User: The target is a cytoplasmic protein from Neisseriaceae, or possibly one domain of it, and the binder is a nanobody.

Target sequence: MPNRFQVASSSGNKMTNLSTDEALGAAAIAAHQFSFKNKAYLLPPQRCGCFSCLAIFRSTELEEGDFVPEDDGQFTACCPYCGIDSVIGENCGYAITPELLAAMQDYWF

Starting nanobody: QVQLQESGGGLVQAGGSLRLSCAASGSIFSKYKMGWYRQAPGKEREFVAGITRKGYTIYADSVKGRFTISRDNDTVYLQMNSLKPEDTAVYYCAAILSSSWDRGDRNAYWGQGTQVTVSS

Modelled complex:
């Protein structure tokens, strides 16, 4: 799992609670599922982010040509800035922050 | 244009080892995550192992513990230990642009492949 923090005390895995780095890493893995077949949930206006180029933008910037069809008729968003299928929106339940997007970039790219 | 070239394939007895290499032109490894895929006769190409630009690795369940992906500045490697006849396939190196390893290889650049044959 990608982690940008130094792990200082290796003996200090105490836990029943995730550290901030562990929680961020878990979110970076889990949020990826919302980058696929995601047109329907991106239609309402919301904050979006690209975890390839790290752009943060409004879903209203997505245009018809930014969606690619999947084999079941659903559509996946591509970033309007870099073209990569790495867009998530806040309606997935994850805050769209520079930190989450950077962690996702590290793990998935 | 991205060009990838695999090497290191061959014939090996079950239980043996091989090390595949993938050399890339240009600045490929700073721009793209890299993966190994394989295709046996009559089967669809499947993911084997991947390594991101930051060095995070992922493996298909069928090869975990036996295969290790690694990289240096200009080459990505697949060390294959404890080989089985089921590992017989053409192995492909790929530079992956998609946000996933398993989205049908859209937006990828592929090498020509190298044959690995494992005899019992």
């Amino acid at each position: 799992m990608p982690n940008r923090f130094q792990v200082a005390s290796s003996s200090g895995n105490k836990m029943t609670n995730l550290s901030t780095d562990e929680a961020l890493g878990a979110a970076a893995i889990a949020a990826h599922q919302f980058s696929f077949k995601n047109k329907a949930y991106l239609l309402p206006p919301q904050r979006c982010g690209c975890f390839s180029c790290l752009a943060i933008f409004r879903s209203t910037e997505l245009e018809e040509g930014d969606f690619v069809p999947e084999d079941d008729g659903q559509f996946t968003a591509c970033c309007p800035y870099c073209g990569i299928d790495s867009v998530i929106g806040e309606n997935c339940g994850y805050a769209i922050t520079p930190e989450l997007l950077a962690a996702m970039q590290d793990y998935w790219f | 244009q991205v060009q990838l070239q695999e090497s290191g394939g061959g014939l090996v007895q079950a239980g043996g080892s091989l090390r595949l290499s993938c050399a890339a032109s240009g600045s490929i490894f700073s721009k793209y995550k890299m993966g190994w895929y394989r295709q046996a006769p009559g089967k669809e190409r499947e993911f084997v192992a991947g390594i991101t630009r930051k060095g995070y690795t992922i493996y298909a369940d069928s090869v975990k513990g036996r295969f290790t992906i690694s990289r240096d500045n200009d080459t990505v490697y697949l060390q294959m230990n404890s080989l089985k006849p089921e590992d017989t396939a053409v192995y492909y190196c790929a530079a992956i642009l998609s946000s996933s390893w398993d989205r049908g290889d859209r937006n990828a650049y592929w090498g020509q492949g190298t044959q690995v044959t494992v005899s019992s």

Which site does the nanobody recognize?

Advisor: It covers a patch of target helices and loops that includes H32, F36, the acidic D85 and the C-terminal stretch ending in F109. The nanobody's CDR1 and CDR2 meet that terminus, while CDR3 gathers around target D85. All structures and binding effects here come from computation rather than measurement.

Numbering is sequential along each chain, not by an antibody scheme. Residues are the nanobody's unless marked as the target's, and the parent is the best design so far.

User: Does S100T undermine what the parent already does well?

Advisor: Yes, predicted binding weakens. In CDR3, both serine and threonine only graze target H32, so the contacts do not explain the cost of the extra methyl group. The starting design remains the parent.

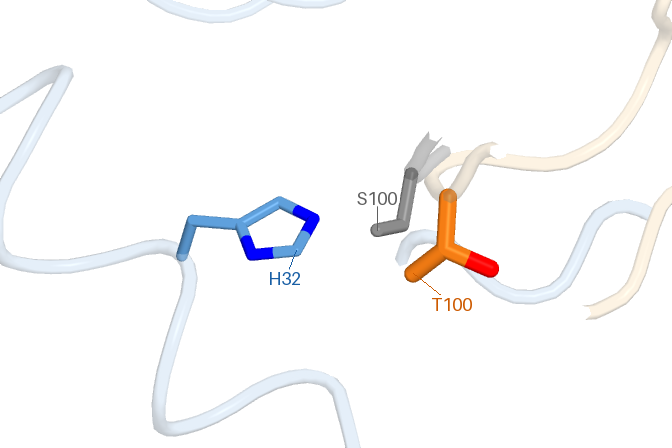
S100T beside target H32, with the old side chain gray, the new one orange and target residues blue. These views use one predicted model apiece and draw its polar contacts as dashes; the description keeps to bonds found in a majority of the models.

User: What is the impact of S98H/S99A/R103Y on binding strength?

Advisor: Predicted strength falls sharply. In the parent, both CDR3 serines hydrogen-bond to target D85 and R103 forms a salt bridge with it. The mutant has no reliable modelled pose, plausibly because three partners of one carboxylate change together.

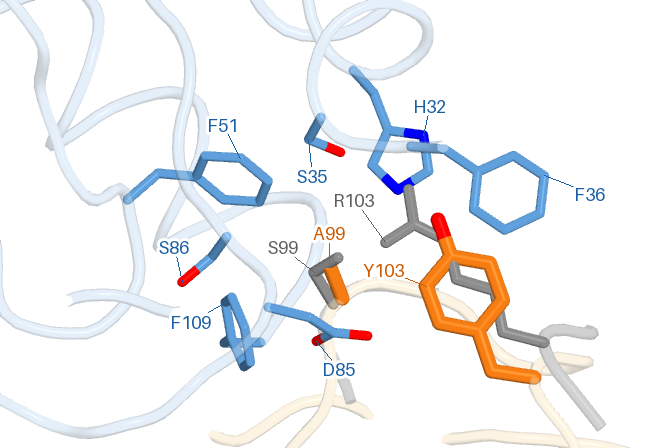
S99A and R103Y near target H32, F36 and D85.

User: Is R53T/S98Y/R103L better, worse or the same as the parent?

Advisor: Far worse, by prediction, with no dependable placement. The parent's R53, in CDR2, lies against target F109, while S98 and R103 engage target D85. Leucine cannot keep the salt bridge, and tyrosine may be too large for the serine's space.

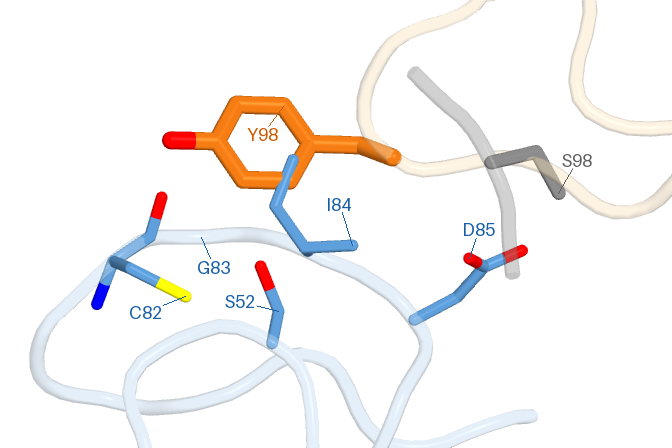
S98Y laid onto the parent's pose, near target G83, I84 and D85.

User: Does R53Y/K54R/S99G push affinity up or down?

Advisor: Predicted affinity goes far down. In the parent, R53 and K54 rest on target F109 and D106 respectively, and S99 nestles among target F51, S86 and F109. Glycine may leave a gap and loosen CDR3, but the mutant's position is too uncertain to tell.

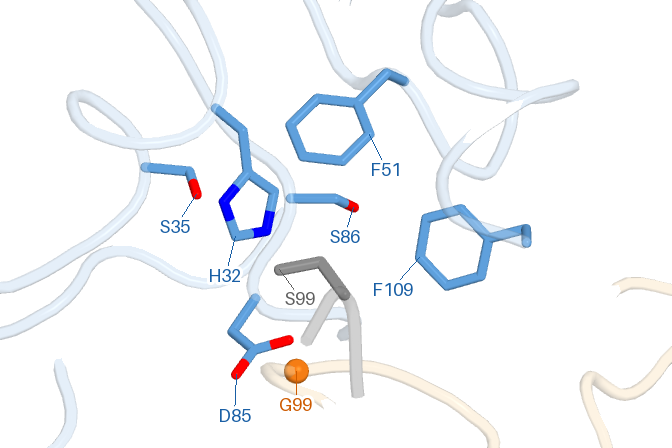
S99G laid onto the parent's pose, among target F51, D85, S86 and F109.

User: Would you classify binding with R53K/L97P/S100Q as increased, decreased or unchanged?

Advisor: Decreased, in the prediction. K53 keeps the backbone hydrogen bond and packing with target F109, and Q100 gains a hydrogen bond to target H32 and contact with target F36. T52 also reaches target W108, and R103 pairs with target E70. However, P97 largely loses leucine's packing on target I84. That loss, or proline's constraint on CDR3, may outweigh the gains.

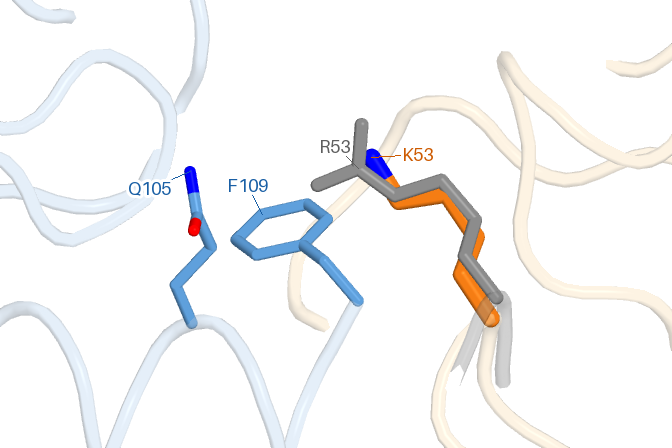
R53K beside target Q105 and F109.

User: Does T52S/Y56W/S98L undermine the parent's binding?

Advisor: Yes, it is predicted to do so severely, leaving no convincing pose. In the parent's CDR2, T52 touches target F109 and Y56 lies against target D106 and Y107. Both change size, while leucine at 98 removes a hydroxyl suited to target D85. Any of these could contribute.

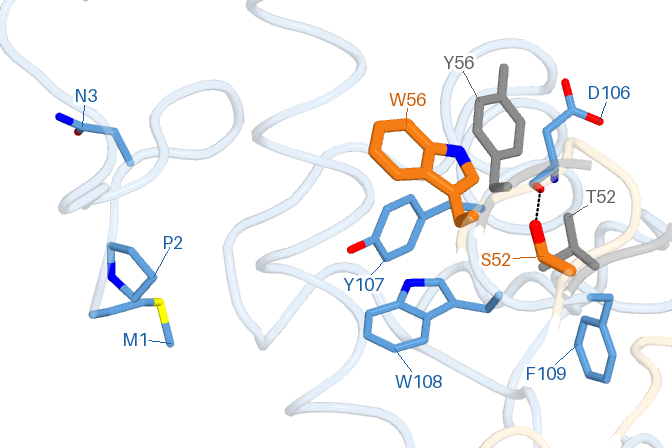
Y56W and T52S near target D106, Y107 and F109.

User: Identify the impact of R53K/S99F/R103K on binding strength.

Advisor: Computed strength drops steeply, and no clear binding arrangement emerges. The lysines preserve charge, though they may not reproduce the arginines' contacts with target F109, F36 and D85. Phenylalanine probably crowds the space that S99 occupies beside target F51 and S86, but its effect is not isolated.

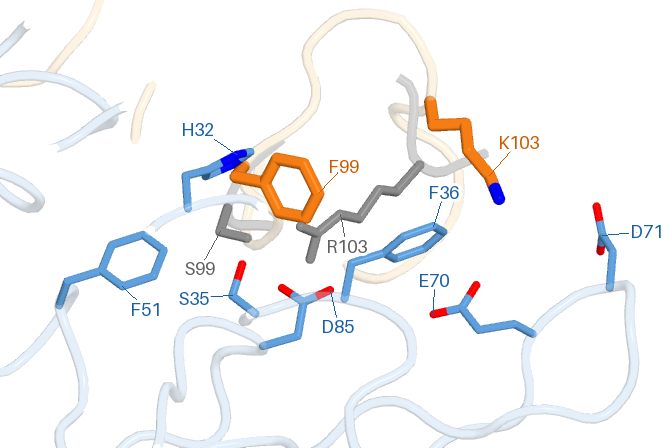
S99F and R103K near target F36, F51 and D85.

User: How does K54H/L97K/S100T compare with the parent?

Advisor: It is predicted to bind far worse, and its contacts cannot be assigned. It includes S100T, already unfavorable alone, and alters the residue touching target D106. It also puts a charge where L97 meets the hydrophobic target I84, which may add to the damage.

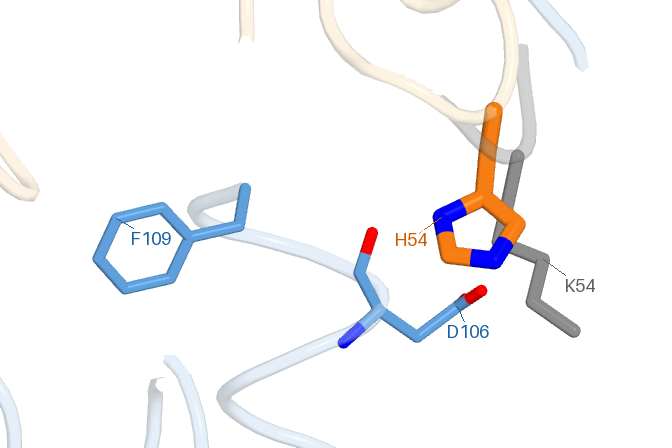
K54H beside target D106 and F109.

User: Which way does F29L/K54N/S99A move affinity?

Advisor: Up, according to the prediction, and this mutant becomes the parent. N54 hydrogen-bonds to target D106, where lysine only packed. A99 gives up serine's side-chain hydrogen bonds to target D85 and packs against it instead, keeping its backbone bonds to target H32 and D85 and its fit among target F51, S86 and F109. The hydroxyl therefore seems dispensable. Position 29, in CDR1, makes no lasting contact either way. The new N54 bond may help, but the three effects cannot be separated.

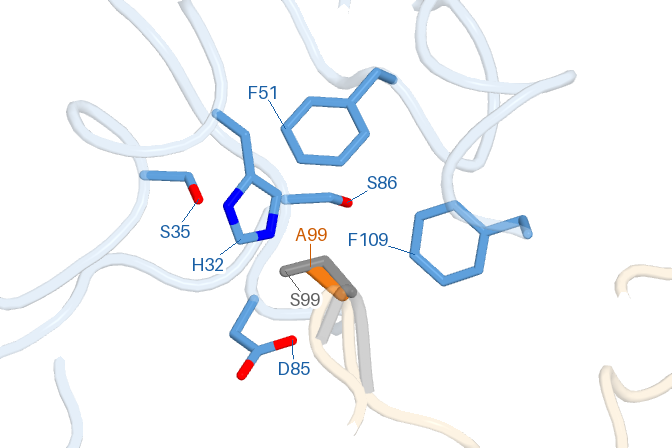
S99A among target H32, F51, D85, S86 and F109.

User: How would you classify the effect of K33L/T52I/N54F?

Advisor: Predicted binding is greatly decreased, with no trustworthy pose. The parent's K33, in CDR1, hydrogen-bonds to the backbone of target W108 and joins T52 against target F109, while N54 bonds to target D106. Hydrophobic side chains cannot supply those hydrogen bonds, which may explain the loss.

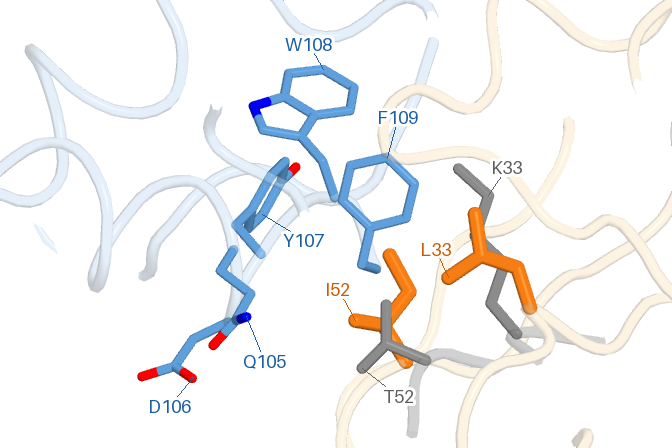
T52I and K33L laid onto the parent's pose, near target D106, W108 and F109.

User: Does K31R/I58A/N107Y undermine what the parent does well?

Advisor: No, it builds on it in the prediction, and all three mutations carry forward. In CDR3, Y107 packs against target D85, where asparagine had no stable contact. L97 regains its packing on target I84, although R106 loses its salt bridge to target D85. Positions 31 and 58 make no steady contact before or after, so the tyrosine's added surface is a likely but unproven cause.

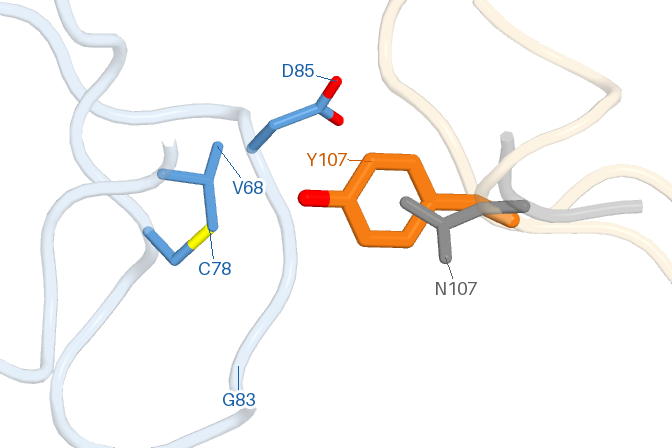
N107Y near target V68, C78, G83 and D85.

User: What does S98G/A99S/Y107R do to binding strength?

Advisor: Modelled strength decreases. S99 restores hydrogen bonds to target D85, but G98 loses its bond there, and R107 trades packing on that aspartate for a bond to the backbone of target G83. L97 also slips off target I84. The new polar contacts apparently do not repay these losses.

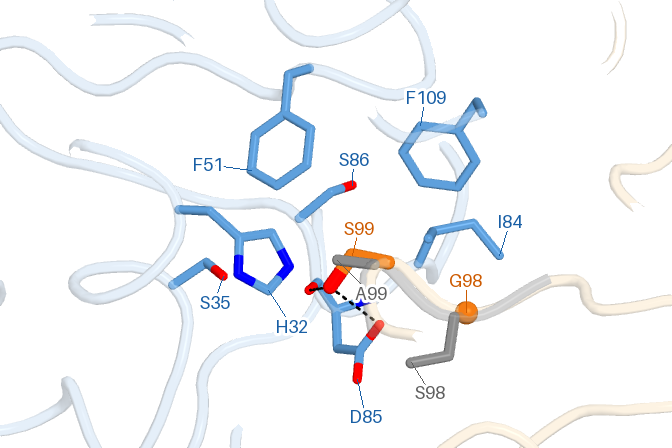
A99S and S98G near target I84, D85 and F109.

User: Is R103T better, worse or the same?

Advisor: Worse, as computed. Arginine forms a salt bridge with target D85, hydrogen-bonds to the backbone of target S35 and lies against target F36. Threonine keeps none of this, and packing also lapses between L97 and target I84 and between A99 and target D85. This single mutation suggests that arginine's reach and charge help seat the wider loop.

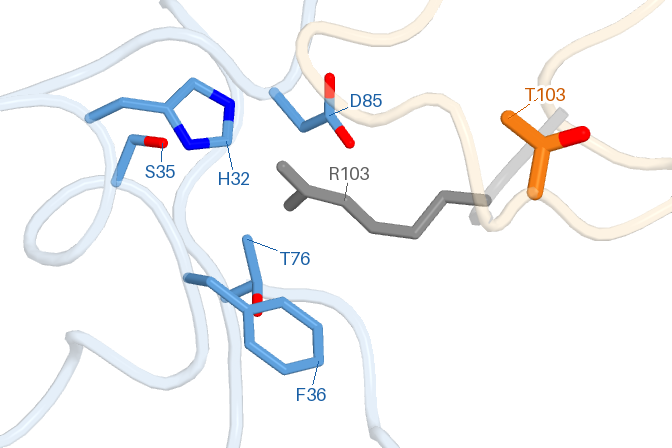
R103T near target S35, F36 and D85.

User: Does S100W push affinity up or down?

Advisor: Expected affinity goes up, making this the new parent. Serine only brushed target H32, whereas tryptophan packs against target H32, Q33 and F36 and hydrogen-bonds to target S35. The pose shifts: R103 takes over from R106 in pairing with target E70, and A99 stops packing on target D85. The broad indole ring seems to cover a surface that serine and threonine are too small to reach.

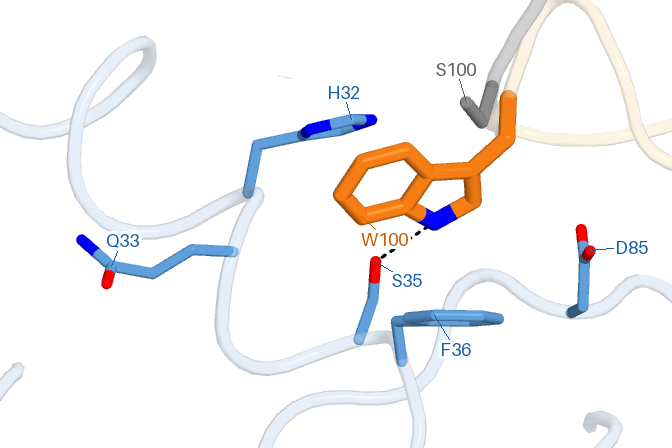
S100W beside target H32, Q33, S35 and F36.

User: Classify binding with K33I/R53T/R103L as increased, decreased or unchanged.

Advisor: Sharply decreased, by prediction, with no settled pose. In the parent, K33 and R53 hold the target's terminal F109, and R103 bridges to target E70 and D85. Removing three positive charges probably suits this acidic site poorly.

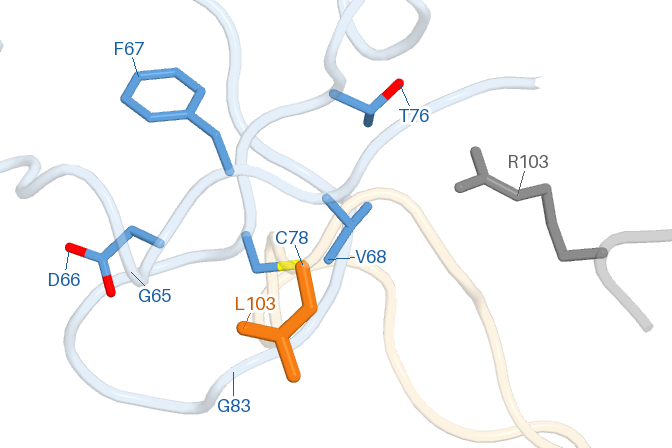
R103L laid onto the parent's pose, near target V68, T76 and C78.

User: Does Y56L/L97I/A99I undermine the parent's hold on the target?

Advisor: Yes, predicted binding is much weaker, and the placement is unresolved. The mutant removes the ring lying on target D106 and Y107 and reshapes the side chain meeting target I84. It also puts a branched residue where A99 fits against target F51, S86 and F109, possibly overfilling that space.

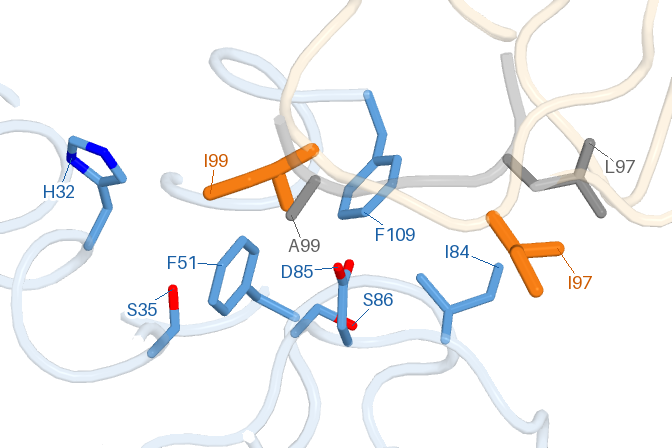
A99I and L97I near target F51, I84, S86 and F109.

User: What is the impact of R53V/Y56F/A99I?

Advisor: Computed binding strength decreases greatly, again without a credible pose. Phenylalanine keeps a ring at 56, but valine shortens the side chain resting on target F109. The recurrence of A99I fits crowding near target F51, without proving it.

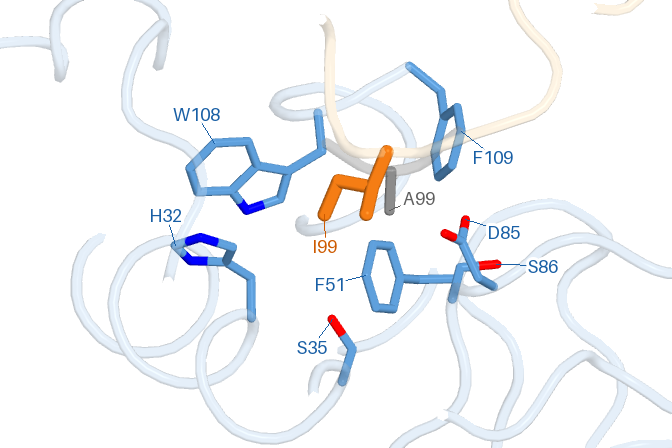
A99I among target F51, D85, S86 and F109.

User: Is T52G/R53K/A99S better, worse or the same as the parent?

Advisor: Far worse in the prediction. G52 nearly loses contact with target F109, although K53 preserves arginine's contacts there. The pose shifts, and R103 gains packing on target D85. S99 still meets target H32, F51 and F109, but lacks alanine's backbone bond to target D85 and its packing on target S86. Serine makes those contacts in earlier designs, so losing T52's support may be what unseats it.

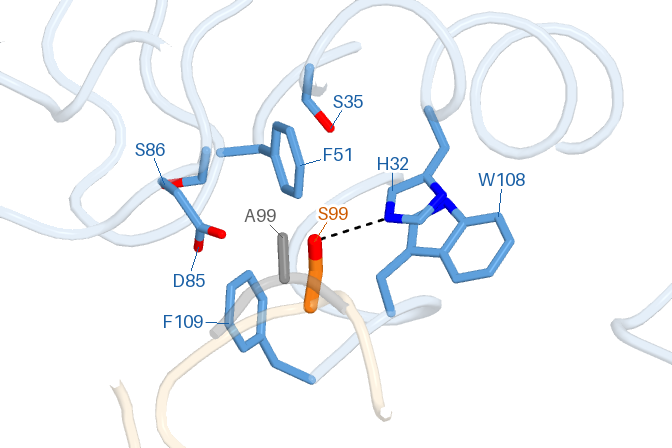
A99S near target H32, F51, D85 and F109.

User: Which design comes out best overall?

Advisor: The one carrying F29L/K31R/K54N/I58A/S99A/S100W/N107Y. It is predicted to bind far better than the start, with a confidently modelled interface.

Final nanobody: QVQLQESGGGLVQAGGSLRLSCAASGSILSRYKMGWYRQAPGKEREFVAGITRNGYTAYADSVKGRFTISRDNDTVYLQMNSLKPEDTAVYYCAAILSAWWDRGDRYAYWGQGTQVTVSS

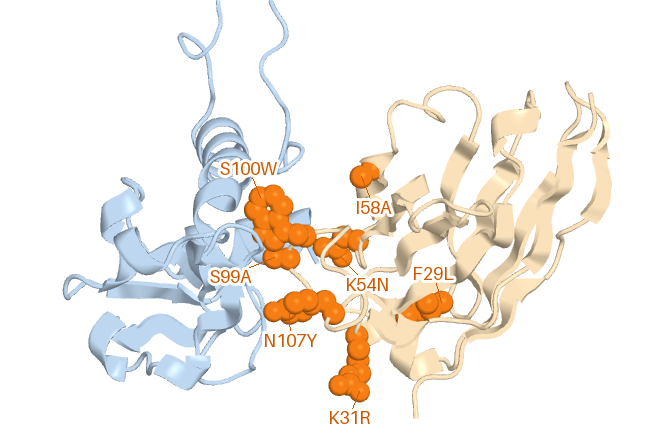
The whole final complex, with the target pale blue, the nanobody pale orange and side chains that differ from the start as orange spheres.

User: What does this target want from a binder?

Advisor: The predictions favor a CDR3 that surrounds target D85 with a small hydrogen-bonding serine at 98, the backbone of a compact residue at 99, a long, positive arginine at 103 and a tyrosine at 107. Beside these, leucine at 97 covers target I84, and a large aromatic at 100 covers target H32, Q33 and F36. At the target's C-terminus, they favor K33, T52 and R53 around target F109, with the polar N54 and aromatic Y56 against target D106.

The clearest evidence is for W100 and R103, where single mutations isolate the effect and threonine fares poorly in both places. More tentatively, since these changes come in combinations, the predictions argue against bulk or glycine at 98 and 99, proline or charge at 97, trimming T52, and replacing the interface's charged or hydrogen-bonding side chains with purely hydrophobic ones.